How does a small helical protein hold on to a surface where greasy side chains sit among hydroxyls, charges and exposed backbone? Covering nonpolar atoms is generally favorable, but a polar group that loses its water needs a new partner. Our target, a fungal ADF-H domain-containing protein from Ustilaginomycotina, poses this problem to a 63-residue minibinder. All structures and binding effects described here come from computation, and none from experiment.

Target sequence: MSTTTTVDIPASVLEETKRFRLSKSSSAGLAALVYKIEKKSLCLVVEDRIEGALEDVLEELPENSPRFLVVSYQLQHRDGRVSYPLFILYWAPTTSSNDQSMLYASALSNFSVQVDIAKVIDVRDGELSKQALEERLGA

Starting binder: QYFDAQKEFRKYMIKFLEEDNPEKALQIILQFLDLLKKNGVSKKKYLEYKKIFFSFYFYKFFN

Predicted complex (target, then binder):
């Protein structure tokens, strides 16, 4: 049974994502893989791996182009326990071109399924506070 | 096995995304749909590809 998809997600990208998921993050904020859709091939690629505080990571993202991120976020709970929830950050600035916005929107569901991460947090205005994020993660 | 509809779809979509003239962009879609017919793609798959491609067309040129 085949599913019609516009954007291809190569096996190598899924393998890199799996290695990232299995690695343990000790970052004092978050670690993330950044994914870009290559327009010339309509393939998803891993563009970068970034680490840091949430606000610093967001500042590295393009102002006018979407991205997917797989994020491992260091979450400190009130009882002193630390966990590393995984989620997809859907970076989708409203200033992105129509073509780019359409391509990423069309690919999001398949990406979420293929990387086996159901939690998606979208950012459209370039802002996501630590407090808002942690509330979305159930803290 | 012999005809890869998904690979062809991406090739035509790449051409479509580079085309800013709506009449020429429509011809790219029609050429792809004709290719599907020539290669015996099922009616179900043909309609799936048609729906996807025209949703991109509408969004690109009439949004």
């Amino acid at each position: 049974m085949s599913t019609t998809t516009t954007v291809d997600i190569p096996a190598s990208v899924l393998e890199e994502t799996k290695r990232f998921r299995l690695s343990k993050s000790s970052s004092a904020g978050l670690a993330a893989l950044v994914y870009k859709i290559e327009k010339k091939s309509l393939c998803l690629v891993v563009e970068d791996r970034i680490e840091g505080a949430l606000e610093d990571v967001l500042e590295e993202l393009p102002e006018n182009s979407p991205r997917f991120l797989v994020v491992s976020y260091q979450l400190q709970h009130r009882d002193g326990r630390v966990s590393y929830p995984l989620f997809i950050l859907y970076w989708a600035p409203t200033t992105s071109s129509n073509d780019q916005s359409m391509l990423y929107a069309s690919a999001l569901s398949n990406f979420s399924v293929q990387v086996d991460i159901a939690k998606v947090i979208d950012v459209r205005d370039g802002e996501l506070s630590k407090q808002a994020l942690e509330e979305r993660l159930g803290a | 096995q012999y005809f890869d509809a998904q690979k062809e779809f991406r090739k035509y979509m790449i051409k479509f995304l580079e085309e800013d003239n709506p009449e020429k962009a429509l011809q790219i879609i029609l050429q792809f749909l004709d290719l599907l017919k020539k290669n015996g793609v099922s009616k179900k798959k043909y309609l799936e590809y048609k729906k996807i491609f025209f949703s991109f067309y509408f969004y690109k040129f009439f949004n």

The target offers a threonine-rich N-terminal stretch (S2 to D8), a loop running from K39 into the strand residue L42, and a helix bearing N98, D99, M102, L103 and S106. The binder's first helix lies against the N-terminal stretch and the loop, while its third spans the N-terminal stretch and the target helix. Mutations are always in the binder, and each variant is built on the baseline, the best design so far.

Q6L+F9W+M13L+L17F is predicted to bind more weakly than the start. Originally, Q6 hydrogen-bonds to the backbone of target T5, F9 rests on target T6, M13 on target L42, and L17 on target K39, D99 and L103. Leucine cannot replace a side-chain hydrogen bond, and the larger rings may crowd the interface, but the variant has no reliable pose in which to check this.

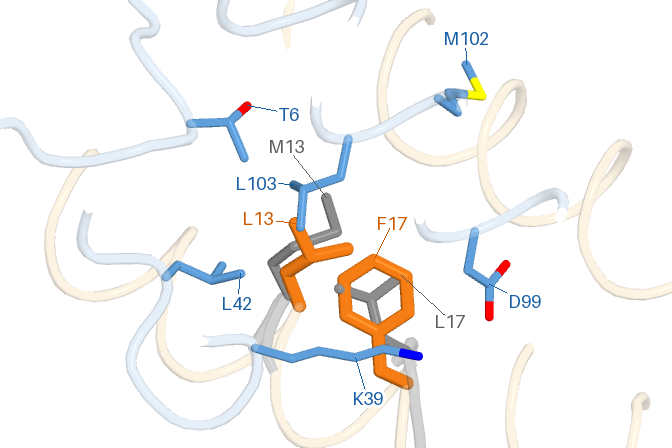
L17F and M13L near target T6, L42, D99 and L103, with old side chains in gray, new ones in orange and target residues in blue. These views use one predicted model apiece and draw its polar contacts as dashes; the text counts only contacts that most of the models share.

With I14W+Y49T+I52N+K60V, predicted affinity decreases sharply. In the baseline, I14 fits against target K40, S41 and L42, Y49 and I52 cover target T4, and K60 forms a salt bridge with target D99. No dependable binding mode emerges. Valine cannot keep that charge pair, though the altered packing could matter as much.

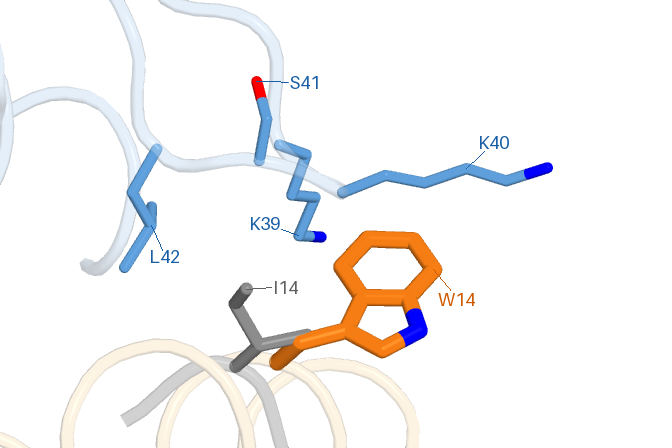
I14W beside target K39, K40, S41 and L42.

F9H+Y59N is predicted to improve binding greatly. Like phenylalanine, H9 packs against target T6, but it adds a hydrogen bond to that residue. Y59 lay against target N98 and M102; N59 keeps the M102 contact and hydrogen-bonds to the N98 backbone. Nearby, binder R10 gains target L42 and binder M13 gains target T6, while R10 gives up its hydrogen bonds to target T5 and Q6 its packing on target T4. Pairing polar atoms while preserving packing plausibly explains the gain, although neither mutation is tested alone. This becomes the baseline.

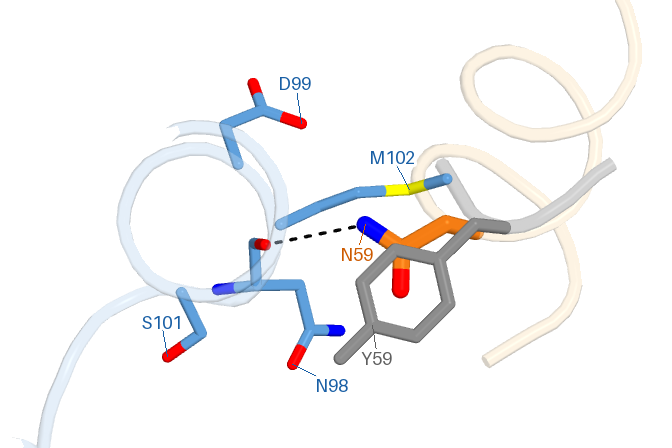
Y59N with target N98, D99, S101 and M102.

R10A+E48F+F56Y+K60Y is expected to be a much weaker binder. It removes the long R10 side chain from target D8 and L42, the E48 hydrogen bond to target T4, and the K60 salt bridge. It also adds a hydroxyl to F56, which nestles among target T6, M102, L103 and S106. The resulting pose is uncertain, and any of these changes could contribute.

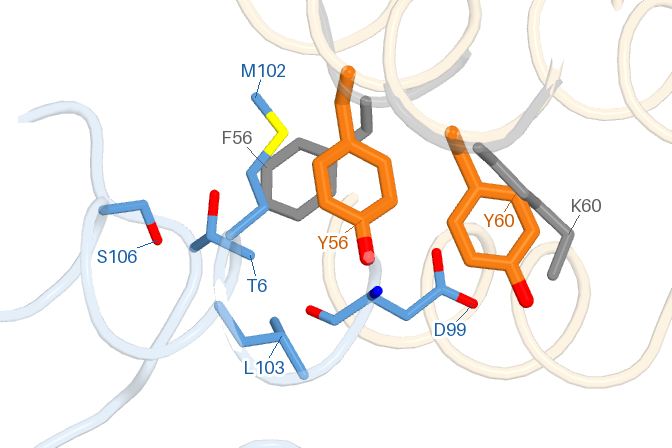
F56Y and K60Y, overlaid on the baseline pose, near target D99, M102, L103 and S106.

Predicted affinity is also far lower for I14T+F56M. Threonine offers less hydrocarbon than isoleucine to the target's K40 to L42 segment, and methionine replaces the rigid ring against target M102 and L103 with a flexible chain. The variant cannot be placed with confidence, so weakened packing at these two patches remains an inference.

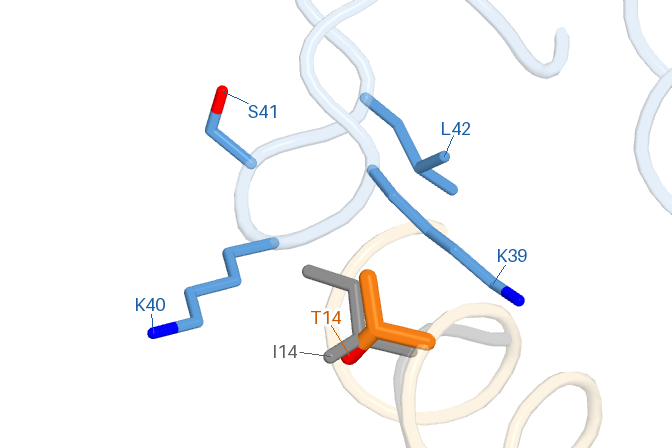
I14T next to target K40, S41 and L42.

R10Q+F56R is predicted to impair binding severely. Glutamine shortens the side chain lying on target D8 and L42 and removes its charge. Arginine brings a charge to the largely nonpolar spot that F56 occupies, where shedding water would probably be costly. Again, no trustworthy pose shows what the new residues do.

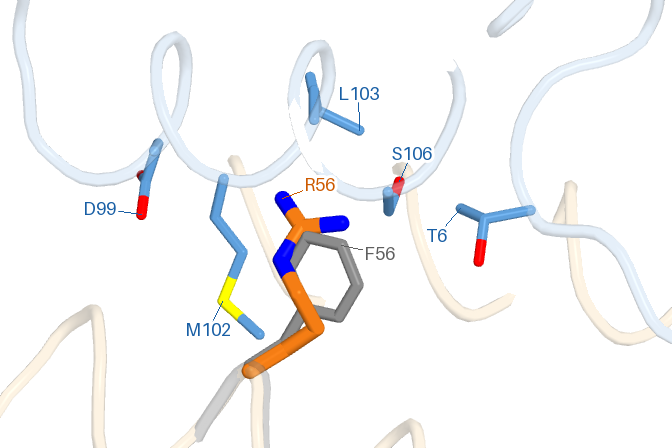
F56R, overlaid on the baseline pose, near target T6, M102 and L103.

For M13I+I14R+F53M+N59T, predicted affinity falls steeply. I13 retains methionine's contacts with target T6 and L42, and position 53 has no lasting target contact either way. R14 still lies on target K40 and L42 and adds a hydrogen bond to the K40 backbone, but loses S41. T59 keeps target M102 while losing the bond to target N98, and binder K60 picks up M102. That missing bond, or a positive charge beside the target's lysines, may outweigh the new contacts.

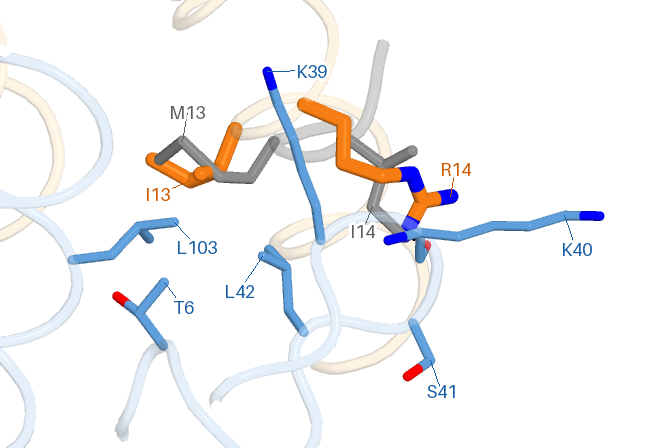
I14R and M13I with target T6, K40, S41 and L42.

F56W+N59D is predicted to bind far more weakly. Tryptophan may be too large for the space phenylalanine fills beside target M102 and L103. Aspartate, unlike asparagine, cannot donate a side-chain hydrogen bond, and it brings negative charge near target N98 and D99. Without a credible pose, both explanations are tentative.

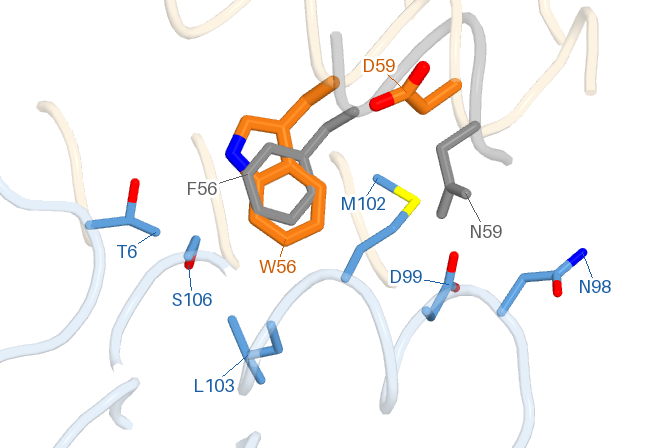
F56W and N59D near target N98, D99, M102 and L103.

H9Y+I14R+S55I+N59Y brings a large decrease in predicted affinity. It replaces the residues that hydrogen-bond to target T6 and N98, again puts arginine by the lysine-bearing loop, and enlarges S55, which only grazes target M102. The new contacts are unresolved. Notice that tyrosine at 59 restores the starting residue, so the result is consistent with a preference for asparagine without proving it.

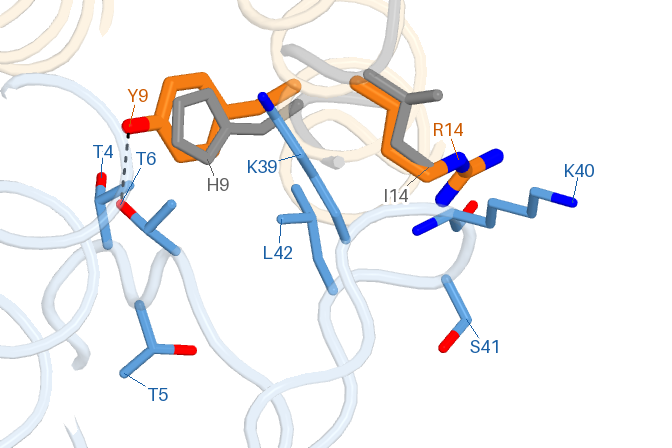
I14R and H9Y near target T6, K40, S41 and L42.

K45I+E48M leaves predicted affinity essentially unchanged, and the baseline stays. K45 hydrogen-bonds to target T3 and T4, whereas I45 makes no lasting contact. M48 trades glutamate's hydrogen bond to T4 for packing, and binder F56 loses touch with target T6. These hydrogen bonds may be worth little, since water can serve the same groups.

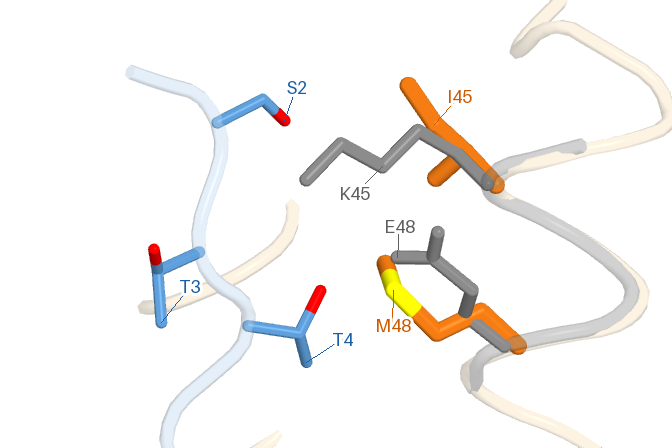
E48M and K45I beside target S2, T3 and T4.

K60S alone is predicted to impair binding. Serine still hydrogen-bonds to target D99, but the salt bridge is gone, as is the contact of binder F56 with target T6. This single mutation suggests that a short, neutral donor is a poor substitute for a positive charge facing the aspartate.

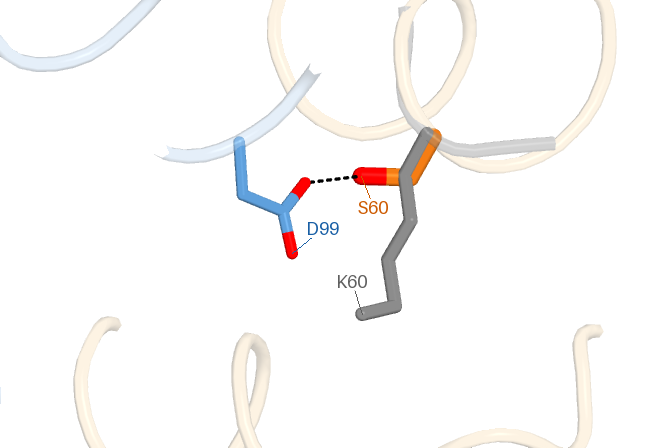
K60S with target D99.

With K45L, predicted affinity increases. Lysine's hydrogen bonds to target T3 and T4 give way to a glancing leucine contact with T4, and binder F56 again loses target T6. The contacts do not explain the gain. Leucine may suit the binder's helix better than lysine or the β-branched isoleucine tried earlier. The mutation is carried into the baseline.

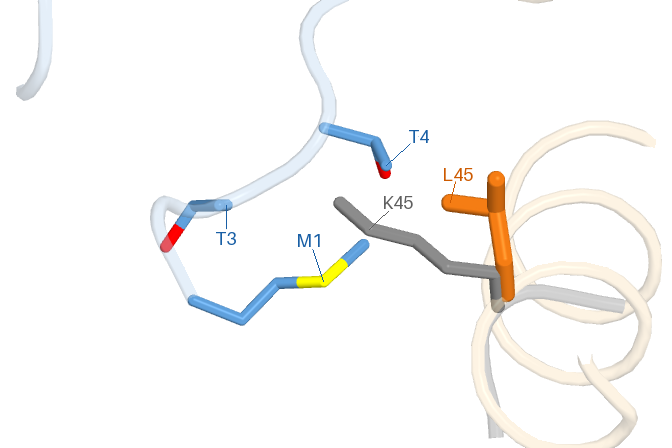
K45L near target M1, T3 and T4.

K7A+H9N+N21D+P22K is expected to be a far weaker binder. Positions 7, 21 and 22 have no persistent target contact before or after. N9 hydrogen-bonds to the backbone of target T5, abandoning both the packing and the hydrogen bond that histidine makes with target T6. This is the most visible cause, though the other mutations could disturb the binder's fold.

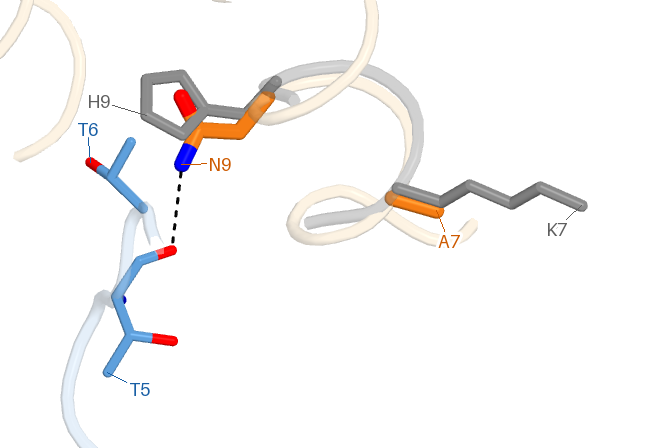
H9N and K7A with target T5 and T6.

Predicted affinity is lower for K44W+L45F+E48I+S55D. F45 and I48 pack against target T4, which their predecessors only brush in this baseline, and binder Q6 and R10 gain hydrogen bonds to the backbone of target T5. W44 loses a faint contact with target M1, while D55, like serine, just reaches target M102. The added contacts do not account for the decline; an aspartate beside that methionine is one possible cost.

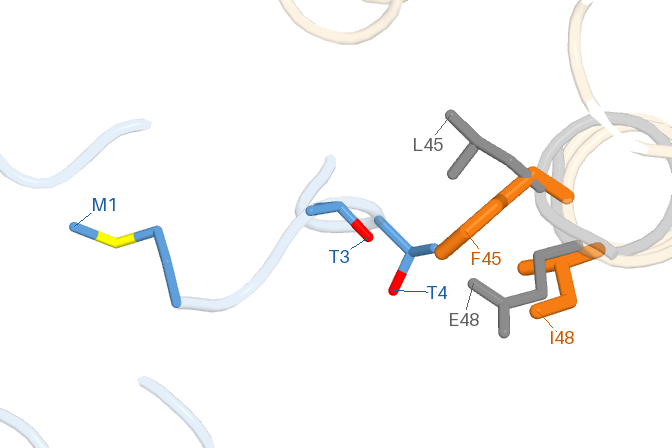
L45F and E48I beside target M1, T3 and T4.

Q31E+K44E is predicted to bind about as tightly as the baseline and is not adopted. Position 31 stays clear of the target, and E44 loses only lysine's fleeting touch on target M1. Added negative charge appears to be tolerated at these peripheral positions.

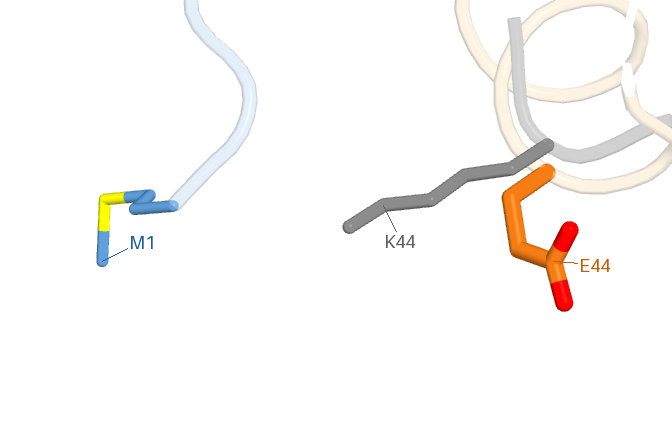
K44E near target M1.

Y2P+K43E+K51S+F53M is predicted to bind more tightly, and it becomes the baseline. None of these positions holds a steady contact with the target, before or after, although binder L17 now reaches target L42. The effect is presumably indirect, through the binder's shape or charge, and cannot be assigned to one mutation.

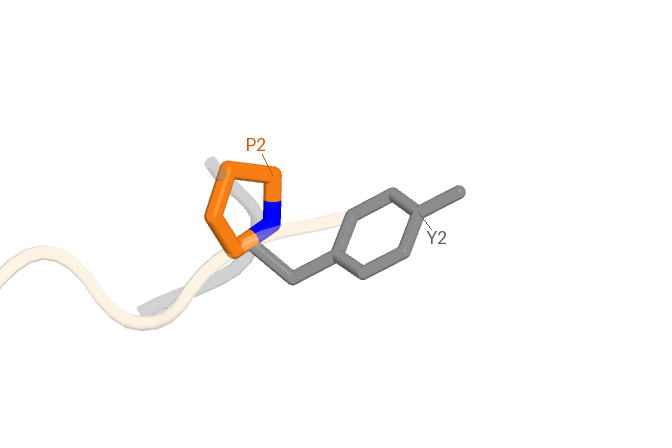
Y2P, with no target residue close enough to be drawn.

The best design therefore carries Y2P+F9H+K43E+K45L+K51S+F53M+Y59N. Its modelled interface is well defined, and its predicted affinity is much higher than that of the start.

Final binder: QPFDAQKEHRKYMIKFLEEDNPEKALQIILQFLDLLKKNGVSEKLYLEYKSIMFSFYFNKFFN

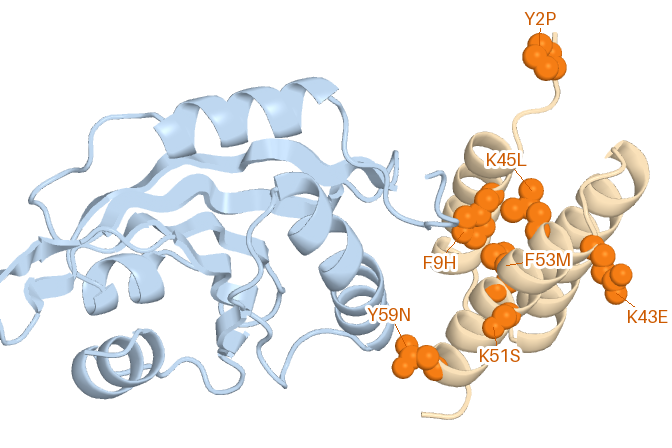
The final complex, with the target in pale blue, the binder in pale orange and side chains that differ from the start as orange spheres.

For this target, the predictions favor nonpolar packing bordered by well-matched polar groups. Binder M13, I14 and L17, with the long R10 side chain, gather around target L42, and F56 covers target M102 and L103. Keep medium-sized hydrophobic residues at 13, 14 and 17 and phenylalanine at 56. Every variant that changes 14 or 56 is predicted to bind far more weakly, although each includes other mutations.

Among polar groups, the predictions favor histidine at 9 to pack and hydrogen-bond with target T6, asparagine at 59 for the backbone of target N98, and a positive residue at 60 for target D99. Binder E48, Y49 and I52 surround target T4, where leucine is preferred to lysine at 45 and further packing brings no evident benefit. Avoid extra bulk or charge at 14 and 56, avoid neutralizing 60, and do not assume that an added contact means higher predicted affinity.